# Fitting a minibinder to phosphoglycolate phosphatase

This site on a bacterial phosphoglycolate phosphatase posed a problem of mixed chemistry. Its glycine-rich loops offered polar backbone with few side chains to grip, while its helices set nonpolar residues beside acidic ones. An 83-residue minibinder had to accommodate both surfaces. All structures and binding outcomes described here were computed, not measured.

Target sequence: MFSPRALAFDLDGTLIDTRPDIAAACNHALVLSGRRELRPEVIARYVGDGARRLVARAAGLTDVDAELDPIVESFVAYYLEHPVVHTTWMPHAQAMLDALQGVPLAVCTNKPSTVAERVLRTLGVFDRFATVVGGGDTPEGKPSGQPMELVASRLDVPCKAMIIIGDGTQDVLAGRAVGARTIAVSCGYTSVADLRRANPDVIVDTLAEVAPIVERWRESTVRTRSLV

Starting binder sequence: MSERERRIIAAGIAMARDMGDESFAGFLENFPHYDPKLTEEELERLEELAEAFAASDDPEEKERIFDEFKAVIDFRFMKDNYL

Modelled complex:
């Protein structure tokens, strides 16, 4: 019988769109190095393989060039000072959180926990979450199940009683690793084809679909138990 | 991971626990798993801060030293692991 005891959310590409601030930090570092700015959509394509590789591609350097070190330094310093300037809520994210009642909400992100906390406090929503598990809080990040195990431990709930909601294959895989239910969101940064290959329990096109699905899972569990 | 790095991490965990920061102590227990690329300058600074912390009897000074130790570690983690 499934009775959801907690919901865990990814941040980047799920609740919030952080790529504009990543692009701003990258362009700041490029200009300081004597280079021209790039369009934000070009920079966004470089995200995913680490800050050093992102900056190397943007600067026209190899990721082993020593000239890269001060540019990466400037990038990270700027981003840490300005993590929430252009960052916006993903569509329907706030309404979804408002609709989810009676169940603890958590963040489960590979974003470093100190940065994730600052972002959530700046957005005025940190206190909406019973716990925030970020990069560095476990020996391995997602797709390992360890971050979800830590959420479960902090909230004193079984892993199998959790739902993870995220736009990355790492979210689906982390949830599956611990027997949590998985809602994949296709409106973020990962293609539907890739999400399907990770085998989520549900794929939704928008966050507006999340609360109805959670309620249907609750109702199905309650109705089944009443009939037995 | 070098003996020098292991000593720095162990000192940081001890500092965190002395300051009651169990969250950062836990972070440091995980930090070696991320294969941190600490530079010579970063290692030297962390050693200086750990030595200054151990030598201090002033709670306010210890807090400032610990805050700087955390900042060096957090900045390295960001450079290596985020994005």
């Amino acid at each position: 019988m499934f009775s959801p005891r907690a919901l865990a959310f990814d941040l980047d590409g799920t609740l919030i769109d952080t790529r504009p601030d990543i692009a701003a930090a990258c362009n700041h570092a490029l200009v300081l190095s004597g280079r021209r700015e790039l369009r934000p959509e070009v920079i966004a394509r470089y995200v995913g393989d680490g800050a050093r590789r992102l900056v190397a591609r943007a600067a026209g350097l190899t990721d082993v060039d020593a000239e890269l070190d001060p540019i990466v330094e400037s990038f990270v310093a700027y981003y840490l000072e300005h993590p929430v300037v252009h960052t916006t809520w993903m569509p329907h994210a706030q309404a979804m959180l408002d609709a989810l009642q009676g169940v603890p909400l958590a963040v489960c992100t590979n974003k470093p926990s100190t940065v994730a906390e600052r972002v959530l406090r700046t957005l005025g929503v940190f206190d909406r979450f019973a716990t925030v598990v970020g990069g560095g809080d476990t020996p391995e990040g997602k797709p390992s199940g360890q971050p979800m195990e830590l959420v479960a431990s902090r909230l004193d709930v079984p892993c199998k009683a959790m739902i993870i909601i995220g736009d990355g294959t790492q979210d689906v895989l982390a949830g599956r690793a611990v027997g949590a239910r998985t809602i994949a969101v296709s409106c973020g940064y990962t293609s539907v084809a890739d999400l399907r290959r990770a085998n989520p329990d549900v794929i939704v096109d928008t966050l507006a679909e999340v609360a109805p699905i959670v309620e249907r899972w609750r109702e199905s569990t309650v109705r089944t138990r009443s009939l037995v | 991971m070098s003996e020098r790095e292991r000593r720095i991490i162990a000192a940081g965990i001890a500092m965190a626990r002395d300051m009651g920061d169990e969250s950062f102590a836990g972070f440091l227990e995980n930090f070696p798993h991320y294969d941190p690329k600490l530079t010579e300058e970063e290692l030297e600074r962390l050693e200086e801060l750990a030595e200054a912390f151990a030598a201090s009897d002033d709670p306010e000074e210890k807090e400032r030293i610990f805050d700087e130790f955390k900042a060096v570690i957090d900045f390295r983690f960001m450079k290596d692991n985020y994005l």

Each trial altered the running best, initially the starting binder.

## Trial 1: Y82→S

Applied to the running best, Y82→S was predicted to disfavor binding strongly. Binder Y82 had rested against target K111 and P112, hydrogen bonding to K111 and pairing backbones with target A51. With serine, the binder could not be placed reliably, suggesting that a small hydroxyl side chain could not substitute for the ring. Tyrosine stayed.

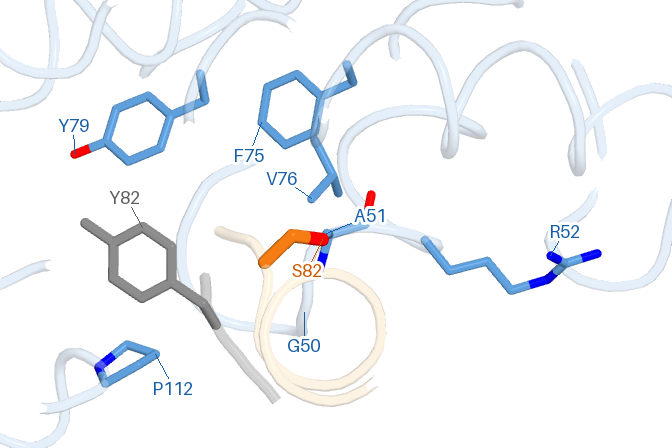
Y82→S is overlaid on the earlier pose near target A51 and P112, with the old side chain gray, the new one orange and target residues blue. These views use one predicted model apiece and draw its polar contacts as dashes; the discussion ignores those that don't recur across predictions.

## Trial 2: F27→Y

Our model suggested that F27→Y had little effect on recognition of the target. Either ring, projecting from binder helix 2, lay against target G136. The added hydroxyl found no partner, and phenylalanine was retained.

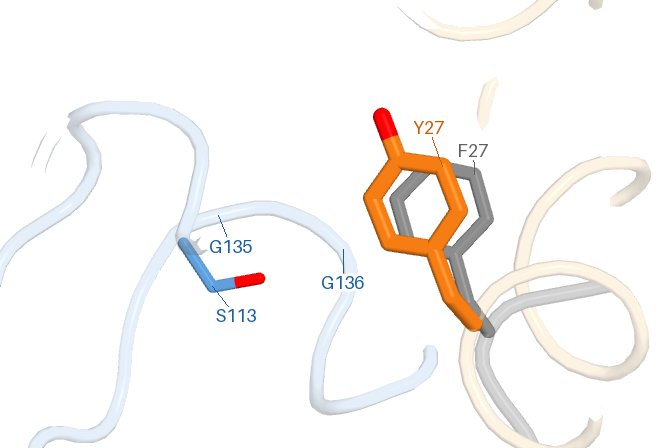
F27→Y is shown with target S113, G135 and G136.

## Trial 3: K79→V

The predicted interaction between the target and the K79→V variant benefited greatly. Lysine, in binder helix 4, had formed a salt bridge with target E73 and touched target V76. Valine packed against both, while binder R76 took over the bridge. The design thus seemed to gain a compact nonpolar contact without sacrificing charge pairing. Although the binder's tail lost contacts with target P112 and G48, the replacement was carried forward.

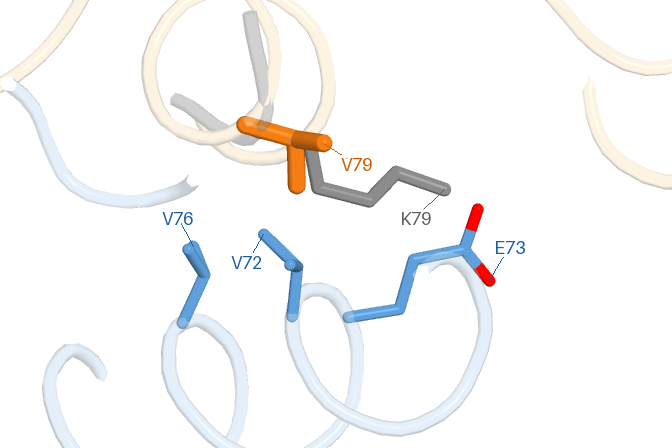
K79→V is shown with target V72, E73 and V76.

## Trial 4: F27→L

For F27→L, the prediction was weaker binding than the running best. The ring had spanned target G135 and G136, whereas leucine reached only G136. A flat face probably suited this glycine backbone, consistent with the tolerance for tyrosine. Despite a new hydrogen bond from binder S23 to target S113, leucine was dropped.

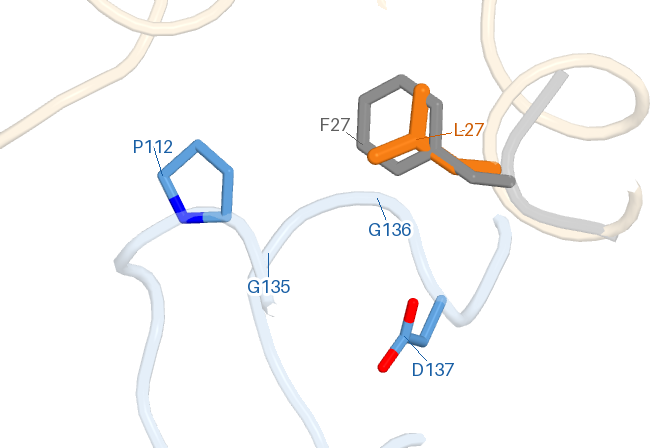
F27→L is shown with target P112 and G135 through D137.

## Trial 5: Y34→E + F75→A + F77→R

With Y34→E + F75→A + F77→R, modelled binding worsened sharply, and no dependable arrangement emerged. Binder Y34 had hydrogen bonded to the backbone of target G136, T138 and G141. Binder F75 had covered the target helix around V76 and L80, and binder F77 had lain on target P112, G135 and G136. Removing three rings probably cost much packing, but no single replacement could be blamed. None was kept.

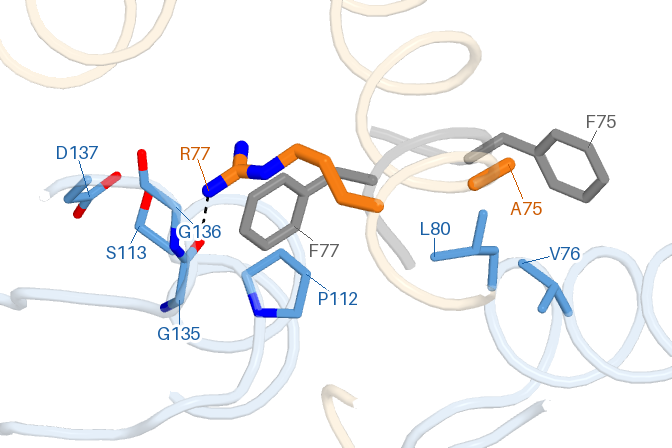
F77→R + F75→A are shown with target V76, L80, P112 and G136.

## Trial 6: Y34→R

Y34→R greatly weakened predicted binding and was discarded. Of tyrosine's three hydrogen bonds, arginine preserved only that to target G136, and it gave up packing against target P139 and E140. Binder N30 also lost its bond to G136, although binder F24 gained contact with target T114. A rigid ring bearing a hydroxyl apparently matched this loop better than a flexible, charged chain.

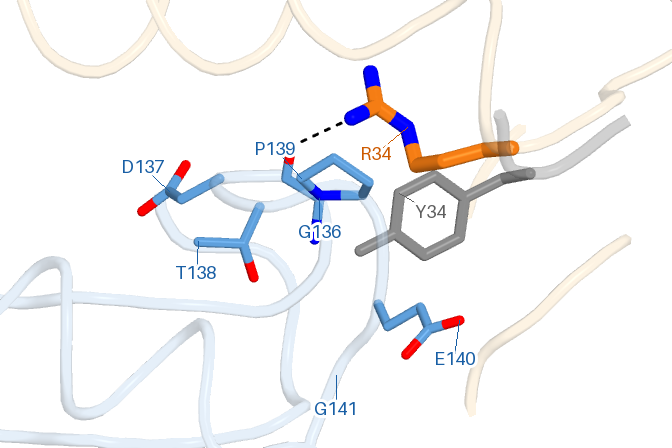
Y34→R is shown beside the target loop from G136 to G141.

## Trial 7: F66→L + F75→K + L83→F

Applied together, F66→L + F75→K + L83→F favored binding in the prediction, and all three entered the running best. Binder position 66 made no lasting target contact either way. Binder K75 formed a salt bridge with target E73 while preserving packing against target V76, A77 and L80, as lysine's long carbon chain allows.

At the binder's tip, F83 retained contact with target I22, A51 and F75, reached target V76 and Y79, and added backbone bonds to target G48 and D49. Binder Y82 gained contact with target N110, while binder V79 left target E73. Charge pairing and fuller packing were both plausible contributors, but neither was isolated.

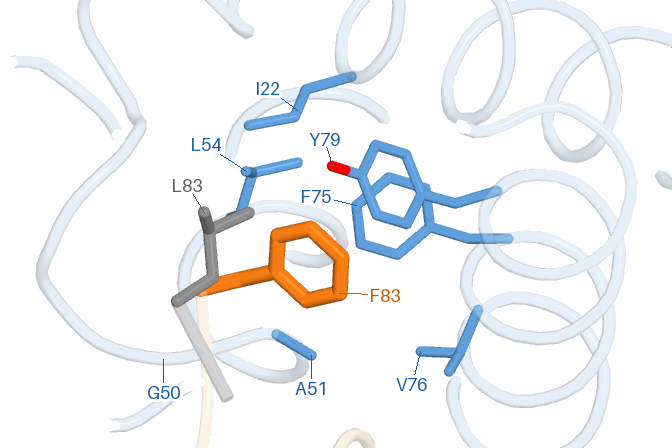
L83→F is shown among target I22, A51, F75, V76 and Y79.

## Trial 8: R76→Y

Our model suggested that R76→Y severely hindered recognition, leaving the binder's placement uncertain. Binder R76 had paired with target E73, and neutral tyrosine could not supply that salt bridge. This was a likely cause, even with binder K75 available. Arginine remained.

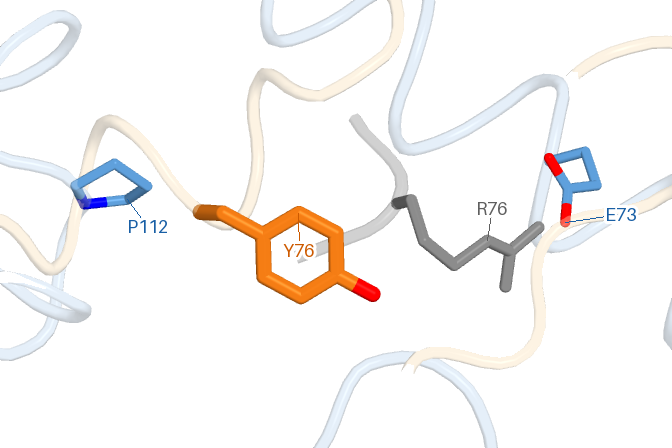
R76→Y is overlaid on the earlier pose near target E73 and P112.

## Trial 9: D74→G

The computed interaction with the D74→G variant suffered greatly, so aspartate stayed. It had hydrogen bonded to target T114 and touched target V115, whereas glycine held no consistent contact. Binder Y34 also lost its packing against target E140. Glycine's flexibility may additionally have loosened binder helix 4.

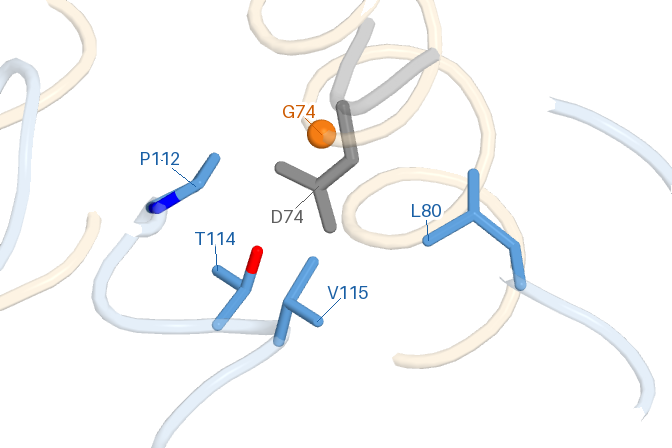
D74→G is shown with target L80, P112, T114 and V115.

## Trial 10: E42→R

For E42→R, the prediction was far weaker binding than the running best, with no trustworthy placement. E42, in binder helix 3, had sat near the likewise negative target E73, so reversing its charge might have seemed helpful. The contacts did not explain the result, and glutamate was retained.

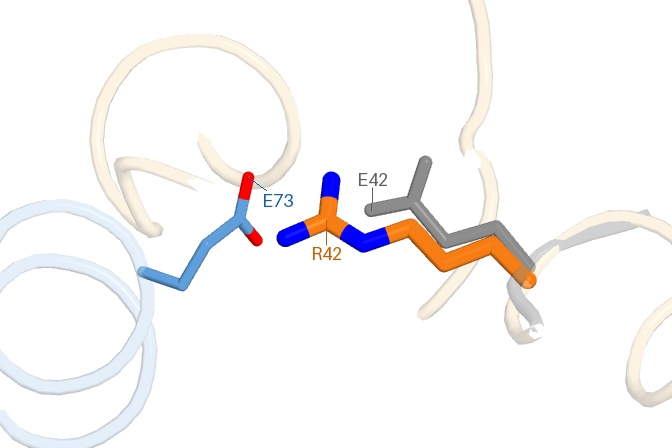
E42→R is overlaid on the earlier pose beside target E73.

## Trial 11: V79→L

With V79→L, predicted binding worsened. Both side chains touched target V72 and V76, so the contacts alone gave no reason. Valine had now outperformed both lysine and leucine, perhaps because its shorter shape fitted better between the helices. It stayed.

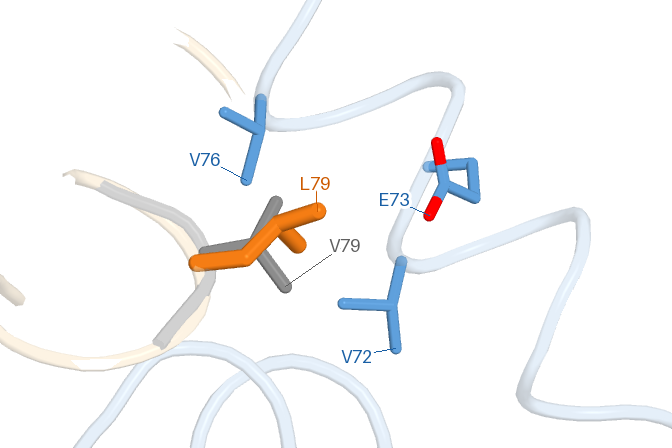
V79→L is shown with target V72, E73 and V76.

## Trial 12: M78→H

M78→H greatly weakened modelled binding and was dropped. Methionine, in binder helix 4, had nestled among target Y79, L80 and P112. The histidine variant yielded no reliable complex, plausibly because a rigid, polar ring fitted poorly into this largely nonpolar space.

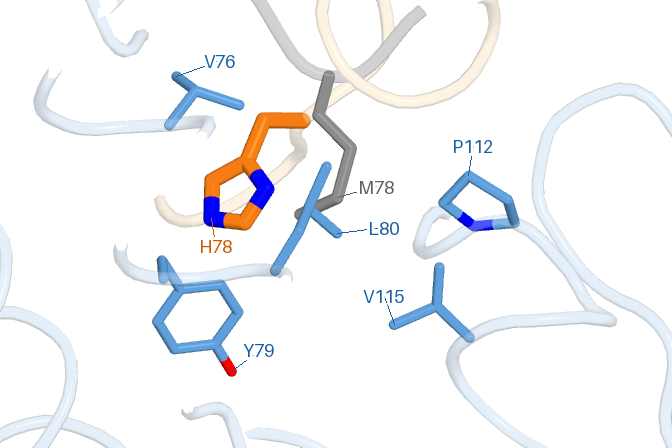
M78→H is overlaid on the earlier pose among target Y79, L80 and P112.

## Trial 13: Y34→Q + K75→I + F77→H

Applied to the running best, Y34→Q + K75→I + F77→H was predicted to disfavor binding heavily. Binder Q34 only grazed the loop that tyrosine had held. Binder I75 kept its packing but lacked the bridge to target E73, and binder H77 no longer reached target G136. Elsewhere, binder M78 and Y82 gained packing while binder D74 lost some. The damage could not be apportioned, and the set was discarded.

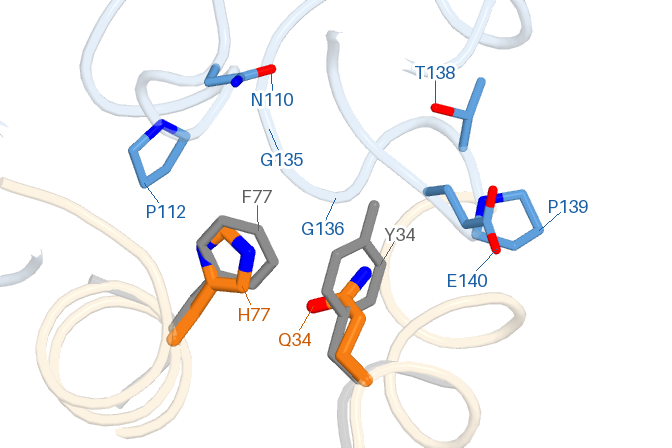
Y34→Q + F77→H are shown with target P112, G135, G136, T138 and P139.

## Trial 14: A71→F

Our model suggested that A71→F enhanced recognition of the target. Alanine, in binder helix 4, had made no persistent contact, whereas phenylalanine reached target A77, L80 and E81. Extending the packing along the target helix apparently outweighed a lost backbone bond between binder F83 and target D49. The variant became the running best.

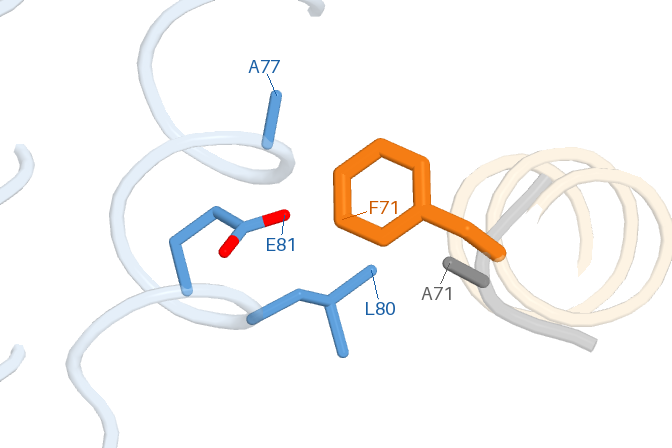
A71→F is shown with target A77, L80 and E81.

## Trial 15: Y82→V

The predicted interaction with the Y82→V variant suffered badly. By now, binder Y82 hydrogen bonded to target D12 and lay against target N110 and K111. Valine instead touched target D49 and G50, and neighboring binder F83 lost contacts with target I22 and G48. Added packing by binder M78 and V79 did not compensate. As with serine, tyrosine's reach appeared to be missed, and the replacement was dropped.

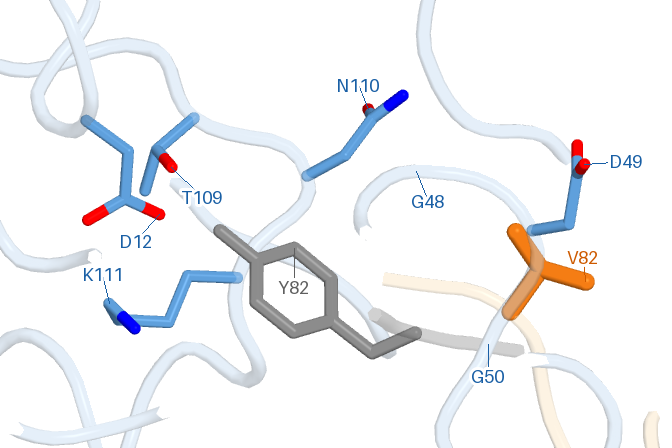
Y82→V is shown with target D12, D49, G50, N110 and K111.

## The design with F66→L + A71→F + F75→K + K79→V + L83→F

The overall best came from trial 14 and included the replacements from trials 3 and 7. It was predicted to bind far better than the start, with a confidently modelled interface.

Final binder sequence: MSERERRIIAAGIAMARDMGDESFAGFLENFPHYDPKLTEEELERLEELAEAFAASDDPEEKERILDEFKFVIDKRFMVDNYF

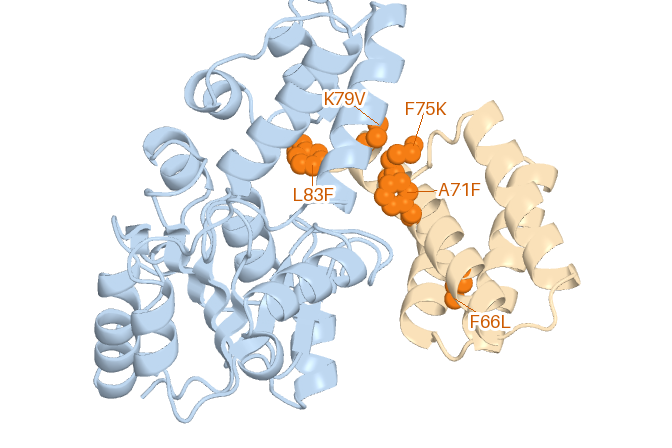
The whole final complex is shown with the target pale blue, the binder pale orange and side chains that differ from the start as orange spheres.

## What this target wanted from a binder

Against the target's loops, the predictions favored aromatic binder residues: a flat ring at 27, and tyrosines at 34 and 82 that combined packing with hydrogen bonds. Binder F77 and F83 fitted this picture, although neither position was varied alone.

Along binder helix 4, they favored phenylalanine at 71, flexible methionine at 78 and compact valine at 79. Polar support came from binder D74 bonding to target T114 and binder R76 pairing with target E73, possibly helped by binder K75.

The predictions argued against shrinking binder Y82, removing the ring at 27 or 34, or introducing arginine at 42, glycine at 74, tyrosine at 76 or histidine at 78. Added bulk was favored at binder position 71, where it reached new surface, but disfavored at 79, where leucine met only the partners that valine already had.